A minibinder against a Tessaracoccus IraD/Gp25-like domain

The starting design is a 90-residue minibinder: GSFFEPDEVKGLTFDELKLLRRVHKKMIKGFKKYMKWKEKNFDELTKGYSKEERKEAKKELKEMKKQSKINKKNFKEDLDEIEERLKKLQ

Its target is an IraD/Gp25-like domain-containing protein from Tessaracoccus, possibly a single domain of it: MSIVSRPAPAQPVRAPRQALSLAGAVVETILGRRPLHQLRPHLSGHAFLSLARYVEDPHLRRAAIRRVRSQMPTERAVEASVTLDLDGRALTCVLRLDVRRGAWRCTHLTVLTPLGAVAA

Predicted structure:
Amino acid sequence: MSIVSRPAPAQPVRAPRQALSLAGAVVETILGRRPLHQLRPHLSGHAFLSLARYVEDPHLRRAAIRRVRSQMPTERAVEASVTLDLDGRALTCVLRLDVRRGAWRCTHLTVLTPLGAVAA
Amino acid sequence: GSFFEPDEVKGLTFDELKLLRRVHKKMIKGFKKYMKWKEKNFDELTKGYSKEERKEAKKELKEMKKQSKINKKNFKEDLDEIEERLKKLQ
């Protein structure tokens, strides 16, 4: 708790390795590089349904990771943004991860396109 | 157990249940193949590891096999629940 209480930022808050590793594993699964069965215990039912939808989309497998950003809105939560490059277009994979009893889980997963909400 | 919360499957739409059925069947079929591949390729995957690092990796593989067996059982139970719900909705 003491680190967050400083009046001026000396260093940015960094997400734990476990949370970032899980976020990477989720994205690898979307890209077809990791089997889906490895992820189920680490996702909420809601996030798993979303992941299953993206895994069924063969076009996402061609995407490449361009950029990864993360932040901790609380000590128990990570929000990660992964920019993907697909056929010259930028996609953003947004993940929410939460810790419970020392174990991180992905609780929300969305892939955004510039036109995704309109084209839906 | 189940990976689903109580009554979670009951609240899913027909299309969501069909997706989950398809995905669960794939996951159950793929479990054994992945673990076999990982065991077969252990030496290559740990190439360049120290003796201590290889020992730790072997321990992790053993734990992964144990957890994989539990997960497969849970997937089969979840698939049964999904199929039962689909039957009621058809």
């Amino acid at each position: 708790m003491s680190i967050v209480s400083r009046p001026a930022p000396a260093q940015p808050v960094r997400a734990p390795r476990q949370a970032l590793s899980l976020a990477g594993a989720v994205v690898e699964t979307i890209l077809g590089r990791r089997p889906l069965h490895q992820l189920r215990p680490h996702l909420s039912g809601h996030a798993f349904l979303s992941l299953a939808r993206y895994v069924e989309d063969p076009h996402l497998r061609r995407a490449a990771i361009r950029r990864v950003r993360s932040q901790m809105p609380t000590e128990r939560a990570v929000e990660a943004s992964v920019t993907l490059d697909l056929d010259g277009r930028a996609l953003t994979c947004v993940l929410r991860l939460d810790v419970r009893r020392g174990a991180w889980r992905c609780t929300h997963l969305t892939v955004l396109t510039p036109l995704g909400a309109v084209a839906a | 157990g189940s990976f689903f919360e109580p009554d979670e499957v009951k609240g899913l739409t027909f299309d969501e249940l069909k997706l989950l059925r398809r995905v669960h069947k794939k996951m159950i079929k793929g479990f054994k193949k992945y673990m076999k591949w990982k065991e077969k390729n252990f030496d290559e995957l740990t190439k360049g590891y120290s003796k201590e690092e290889r020992k730790e990796a072997k321990k992790e593989l053993k734990e992964m096999k144990k957890q994989s067996k539990i997960n497969k059982k849970n997937f089969k139970e979840d698939l049964d629940e999904i199929e039962e719900r689909l039957k009621k909705l058809q």

The binder's first helix lays L19, L20, V23 and M27 across a helical patch that includes target L36, F48, L49 and A52. Alongside, binder E16 pairs with target R53, and binder R22 and K26 with target E56. In the binder's N-terminal loop, F3 rests on target R40 and P41, while binder F31, Y34 and F75 gather around target H37. All structures and binding effects here come from prediction rather than measurement. Each step edits the parent, the best design so far.

Step 1. In this binder, L19F+R22K boosts predicted binding. On the first helix, F19 keeps the leucine's contacts with target A52, R53 and E56 and also reaches L49. K22 gives up the salt bridge to target E56, so the ring's broader packing is a plausible source of the gain, though the loop also picks up contacts. Both edits carry forward.

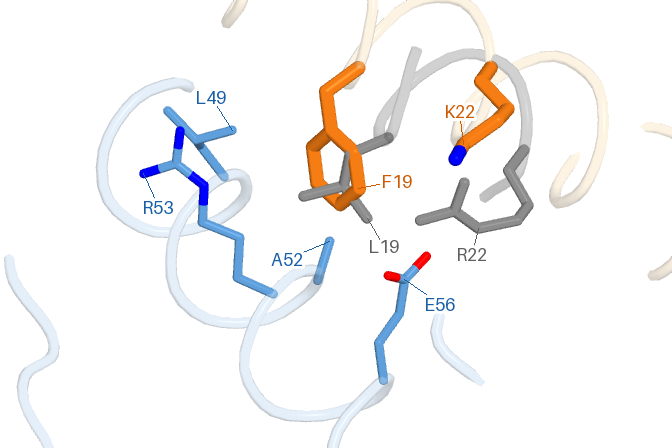
L19F+R22K beside target L49, A52, R53 and E56, with old side chains gray, new ones orange and target residues blue. Here and below, any dashes link polar atoms that lie close in one sampled model; the text follows the consensus of the predictions, so the two can differ.

Step 2. Grafting F3S+Y34L onto the parent greatly loosens its modelled grip. Serine keeps the backbone hydrogen bond to target R105 and contact with R40, but loses P41. Binder position 34 has no consistent partner before or after, which points to the missing F3 ring.

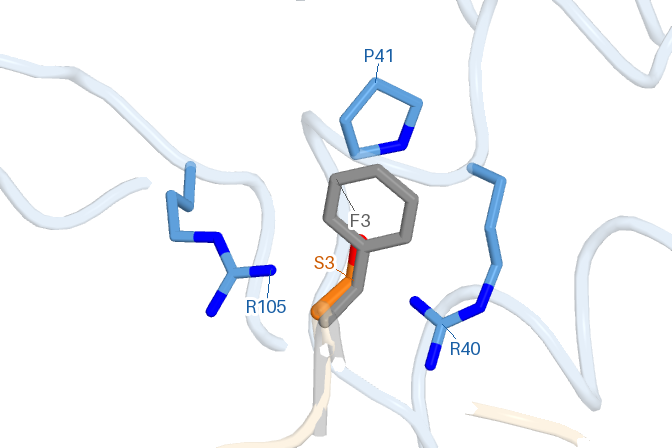
F3S with target R40, P41 and R105.

Step 3. The edit set F4L+E5G is predicted to underperform the parent by a wide margin. In the parent's loop, F4 covers target G45 and E5 pairs with target R100. The variant cannot be placed reliably, so blaming the lost ring or charge remains an inference.

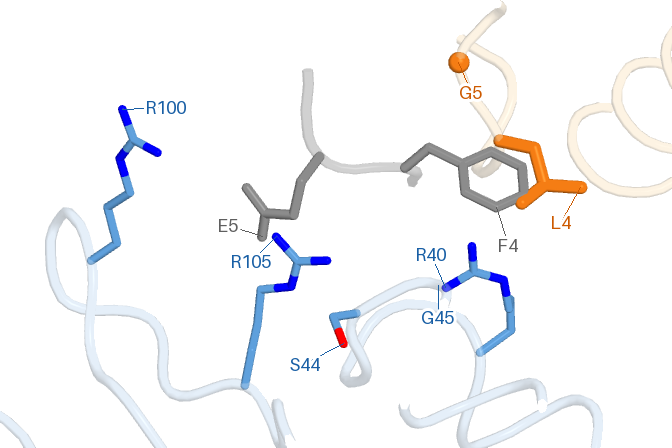
F4L+E5G near target G45, R100 and R105.

Step 4. The binder receives F3N+E8D+F14E+D78E, and computed binding declines steeply. Besides removing the F3 ring, this shortens E8, which hydrogen-bonds to the backbone of target G45 and H46, and lengthens D78, the second helix's partner for target R40. Binder F14 has no regular contact to lose. With no dependable pose, the cause stays open.

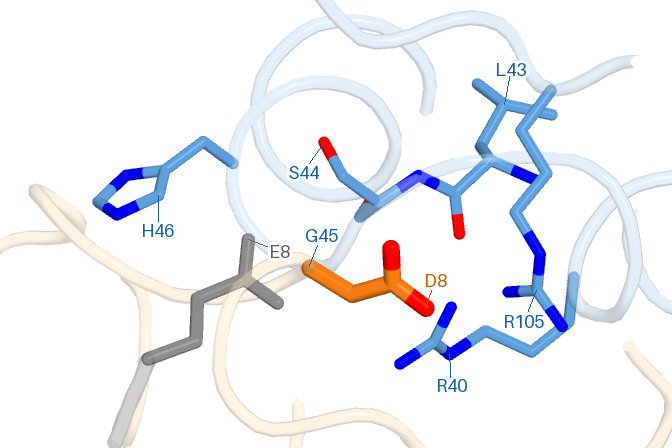
E8D laid onto the parent's pose, near target S44, G45 and H46.

Step 5. If F4K+V23A is introduced, the expected verdict is severe impairment. Lysine replaces the ring over target G45, and alanine trims the first-helix valine that sits against target F48 and A52. Either could cost nonpolar packing, but the variant's placement is uncertain.

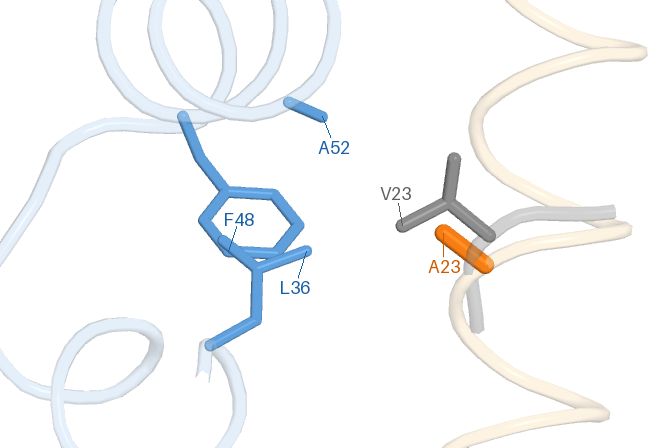
V23A laid onto the parent's pose, with target L36, F48 and A52.

Step 6. The predicted affinity of the L12F+E16D variant comes out ahead of the parent's. In the loop, L12 meets only target H46, whereas F12 spans target G45, H46 and L49. On the first helix, D16 stays against target L49 and forms a salt bridge with R53. Wider packing and charge pairing may both help, and this variant becomes the parent.

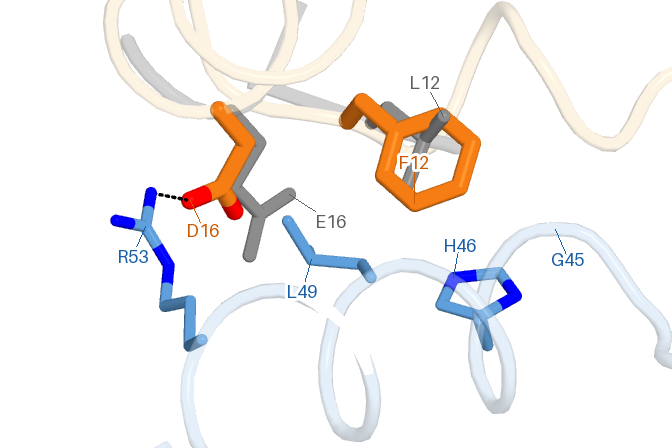
L12F+E16D with target G45, H46, L49 and R53.

Step 7. In this binder, F4Q+F19R+K22Y+N71V sharply reduces predicted binding. No trustworthy pose emerges. The F4 and F19 rings both go, and R19 would bring a positive charge near target R53. These seem likelier causes than the edits at binder K22 and N71, which contribute little contact in the parent.

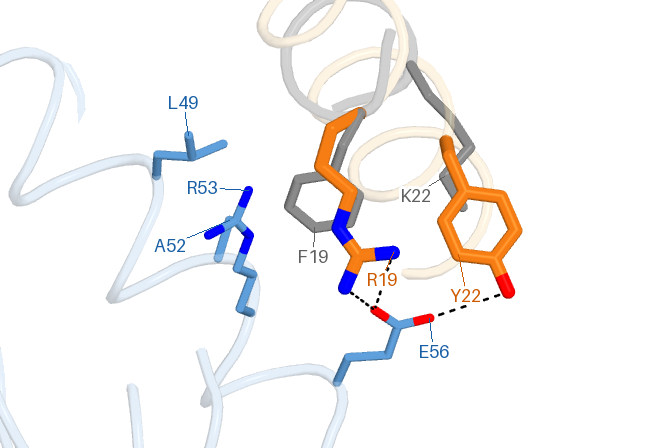
F19R+K22Y with target L49, A52, R53 and E56.

Step 8. Grafting E5Q+D16E onto the parent leaves its modelled grip about the same. Q5 trades salt bridges with target R100 and R105 for a hydrogen bond to R100. Binder E16 still meets target L49 but does not pair with R53. These charge pairs appear dispensable here, and the parent stays.

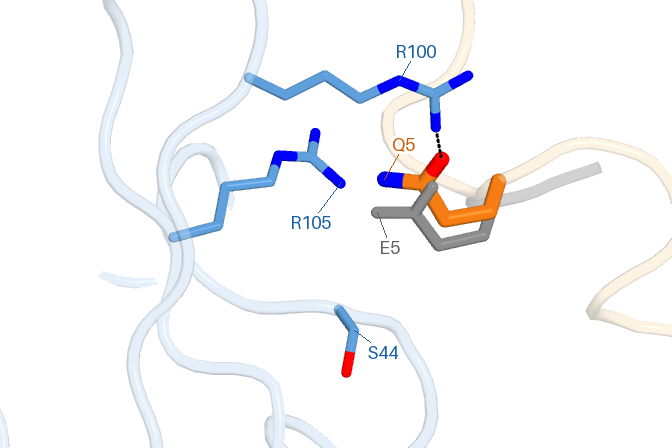
E5Q with target S44, R100 and R105.

Step 9. The set F3K+E5D+E8D+Y34Q falls far below the parent in computed binding. K3 only grazes target R40, losing P41 and R105. The shorter binder D5 pairs with target R105 alone, and binder D8 keeps part of the glutamate's hold around target G45 and H46. A new hydrogen bond from binder Q34 to target H37 evidently does not compensate.

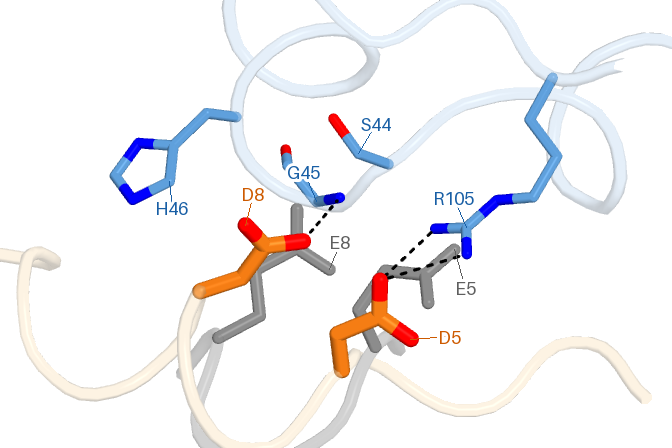
E8D+E5D near target G45, H46 and R105, with the parent laid onto the new pose.

Step 10. The binder receives D16E+K22R+F31I+F75I, and predicted binding improves. R22 regains the salt bridge to target E56, while binder E16 drops the one to target R53. Binder I31 still meets target H37; on the second helix, I75 only brushes target H37 and R40, and binder N71 now hydrogen-bonds to the backbone of that histidine. Smaller side chains may let this region settle, though no edit is isolated. All carry forward.

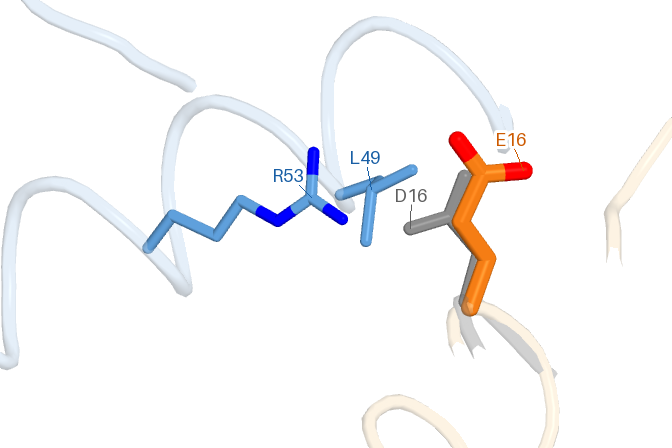
D16E with target L49 and R53.

Step 11. If E16F+R22N is introduced, binding is expected to suffer greatly. A bulky ring replaces the acid beside target L49, and asparagine cannot form the salt bridge to target E56. The first helix may match the target's charges less well, but there is no reliable pose to check.

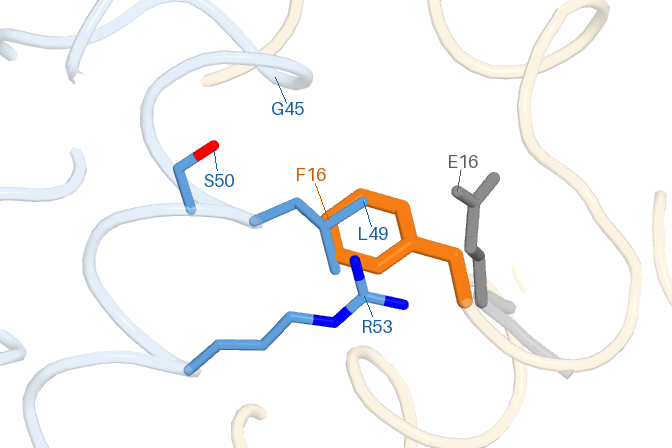
E16F laid onto the parent's pose, near target L49, S50 and R53.

Step 12. The computed affinity of E5R+G11T+H24V+M27V comes out far behind the parent's. R5 puts a like charge next to target R100. Binder V24 loses target F48, and binder V27 retains target H37 but gives up L36, R40 and F48. Repulsion and thinner packing probably outweigh the hydrogen bond that binder T11 makes to target H46.

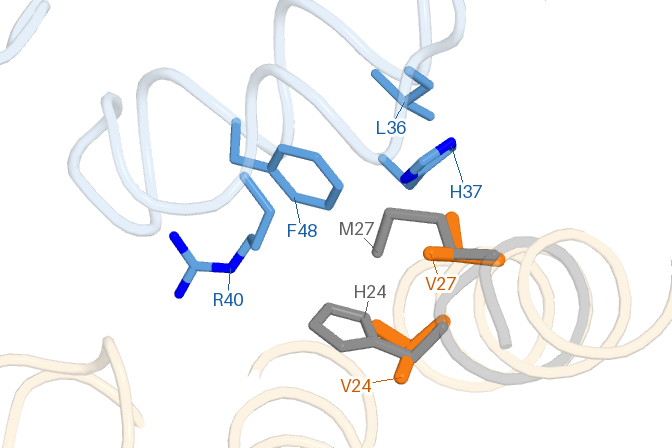
M27V+H24V with target L36, H37, R40 and F48.

Step 13. In this binder, E16I+H24W strongly reduces modelled binding. I16 loses target L49, while binder W24 extends from target F48 onto L49. The loop also lets go of target P41 and its salt bridge with R100, suggesting that these helix edits disturb the fit farther away.

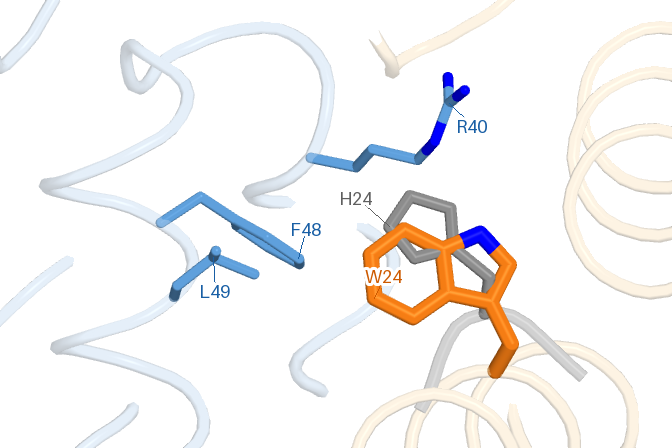
H24W with target R40, F48 and L49.

Step 14. Grafting E8Y+F12N+E16V+N71T onto the parent loosens its predicted grip drastically. Y8 lacks the glutamate's hydrogen bonds to the backbone of target G45 and H46, binder N12 loses the ring's packing, and binder T71 no longer bonds to target H37. Binder V16 still meets target L49, but the pose shifts, consistent with a poorly anchored loop.

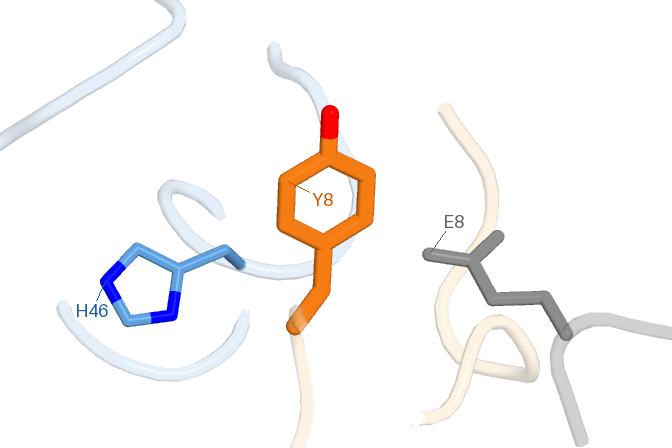
E8Y beside target H46, with the parent laid onto the new pose.

Step 15. The pair F3W+F4K is predicted to underperform the parent heavily. W3 leaves target R40 and P41 and merely skims R100 and R101, while binder K4 finds no lasting contact in place of target G45. Tryptophan may be too large, although losing F4 could also account for the result.

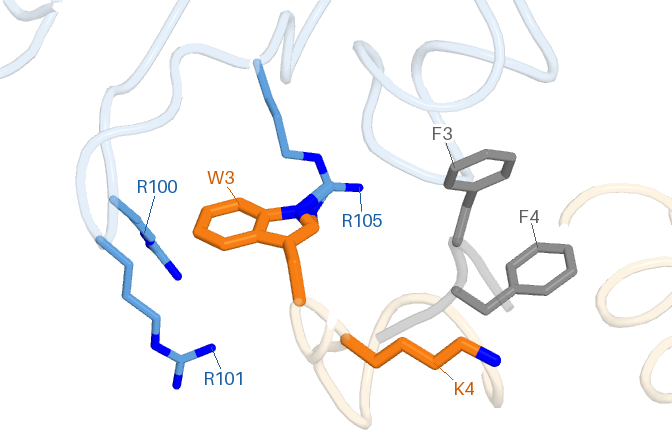
F3W+F4K near target R100, R101 and R105, with the parent laid onto the new pose.

Step 16. The binder receives F3Y+F19Q, with essentially no change in computed binding. Y3 reproduces the phenylalanine's contacts. Q19 exchanges broad packing for a hydrogen bond to target R53, and binder Y34 engages target H37 and Q38, which may offset the loss. The parent is retained.

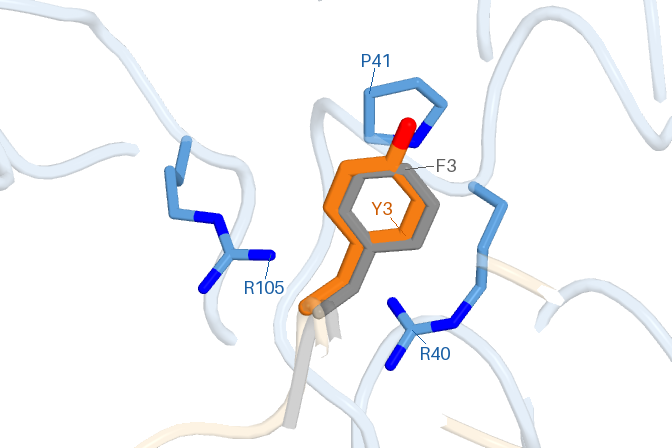
F3Y with target R40, P41 and R105.

Step 17. If F4Y+H24V is introduced, the expected verdict is no real change. Y4 covers target G45 as phenylalanine does, while binder V24 loses target F48. Some loop contacts lapse and binder Y34 gains target H37 and Q38. The binder's H24 thus seems dispensable, and neither edit is kept.

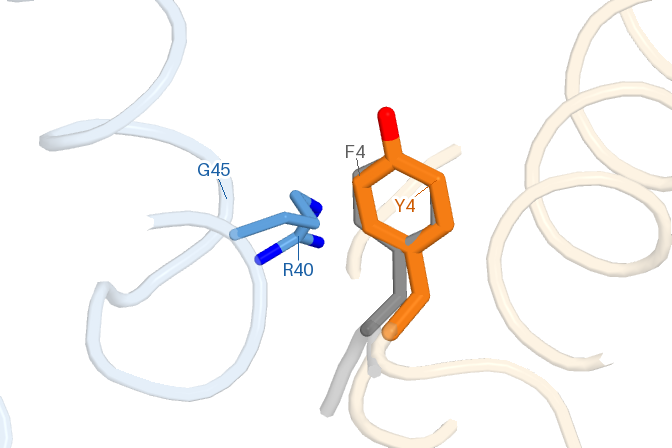
F4Y with target R40 and G45.

The best design comes from step 10 and is predicted to bind far better than the start. Its net edits are L12F+L19F+F31I+F75I, giving: GSFFEPDEVKGFTFDELKFLRRVHKKMIKGIKKYMKWKEKNFDELTKGYSKEERKEAKKELKEMKKQSKINKKNIKEDLDEIEERLKKLQ

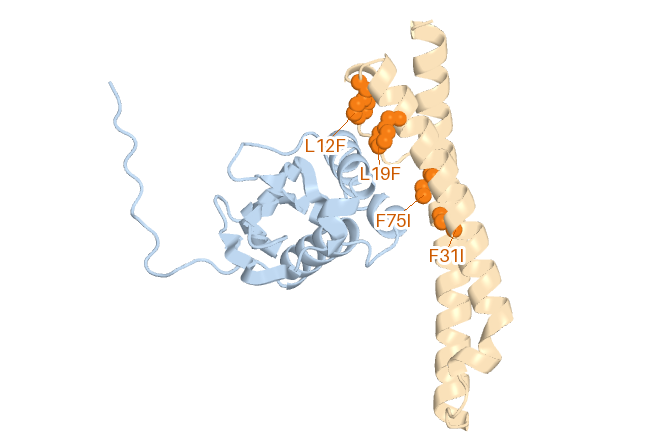
The final complex, with the target pale blue, the binder pale orange and side chains that differ from the start as orange spheres.

Against this target, the predictions favor an aromatic loop working with a largely nonpolar helix face. In the loop, they favor phenylalanine or tyrosine at position 3, against target R40 and P41, and at position 4, where a flat ring can lie over target G45, which has no side chain. Phenylalanine at 12 spans target G45, H46 and L49, and glutamate at 8 bonds to the nearby backbone. Position 5 takes glutamate or glutamine facing target R100.

On the helices, the predictions favor keeping binder L20, V23 and M27 around target F48, an acid at 16, and arginine at 22 opposite target E56, though lysine is tolerated. Position 19 suits phenylalanine, with glutamine a possible substitute. Isoleucines at 31 and 75 fit the best design, alongside binder N71 and D78 as polar partners for target H37 and R40.

The warnings all come from combined edits, so individual blame is uncertain. The predictions disfavor removing the loop's rings, replacing binder E8, shrinking binder V23 or M27, and placing tryptophan at 3 or 24, a hydrophobic residue at 16, or arginine at 5 or 19 beside the target's own arginines.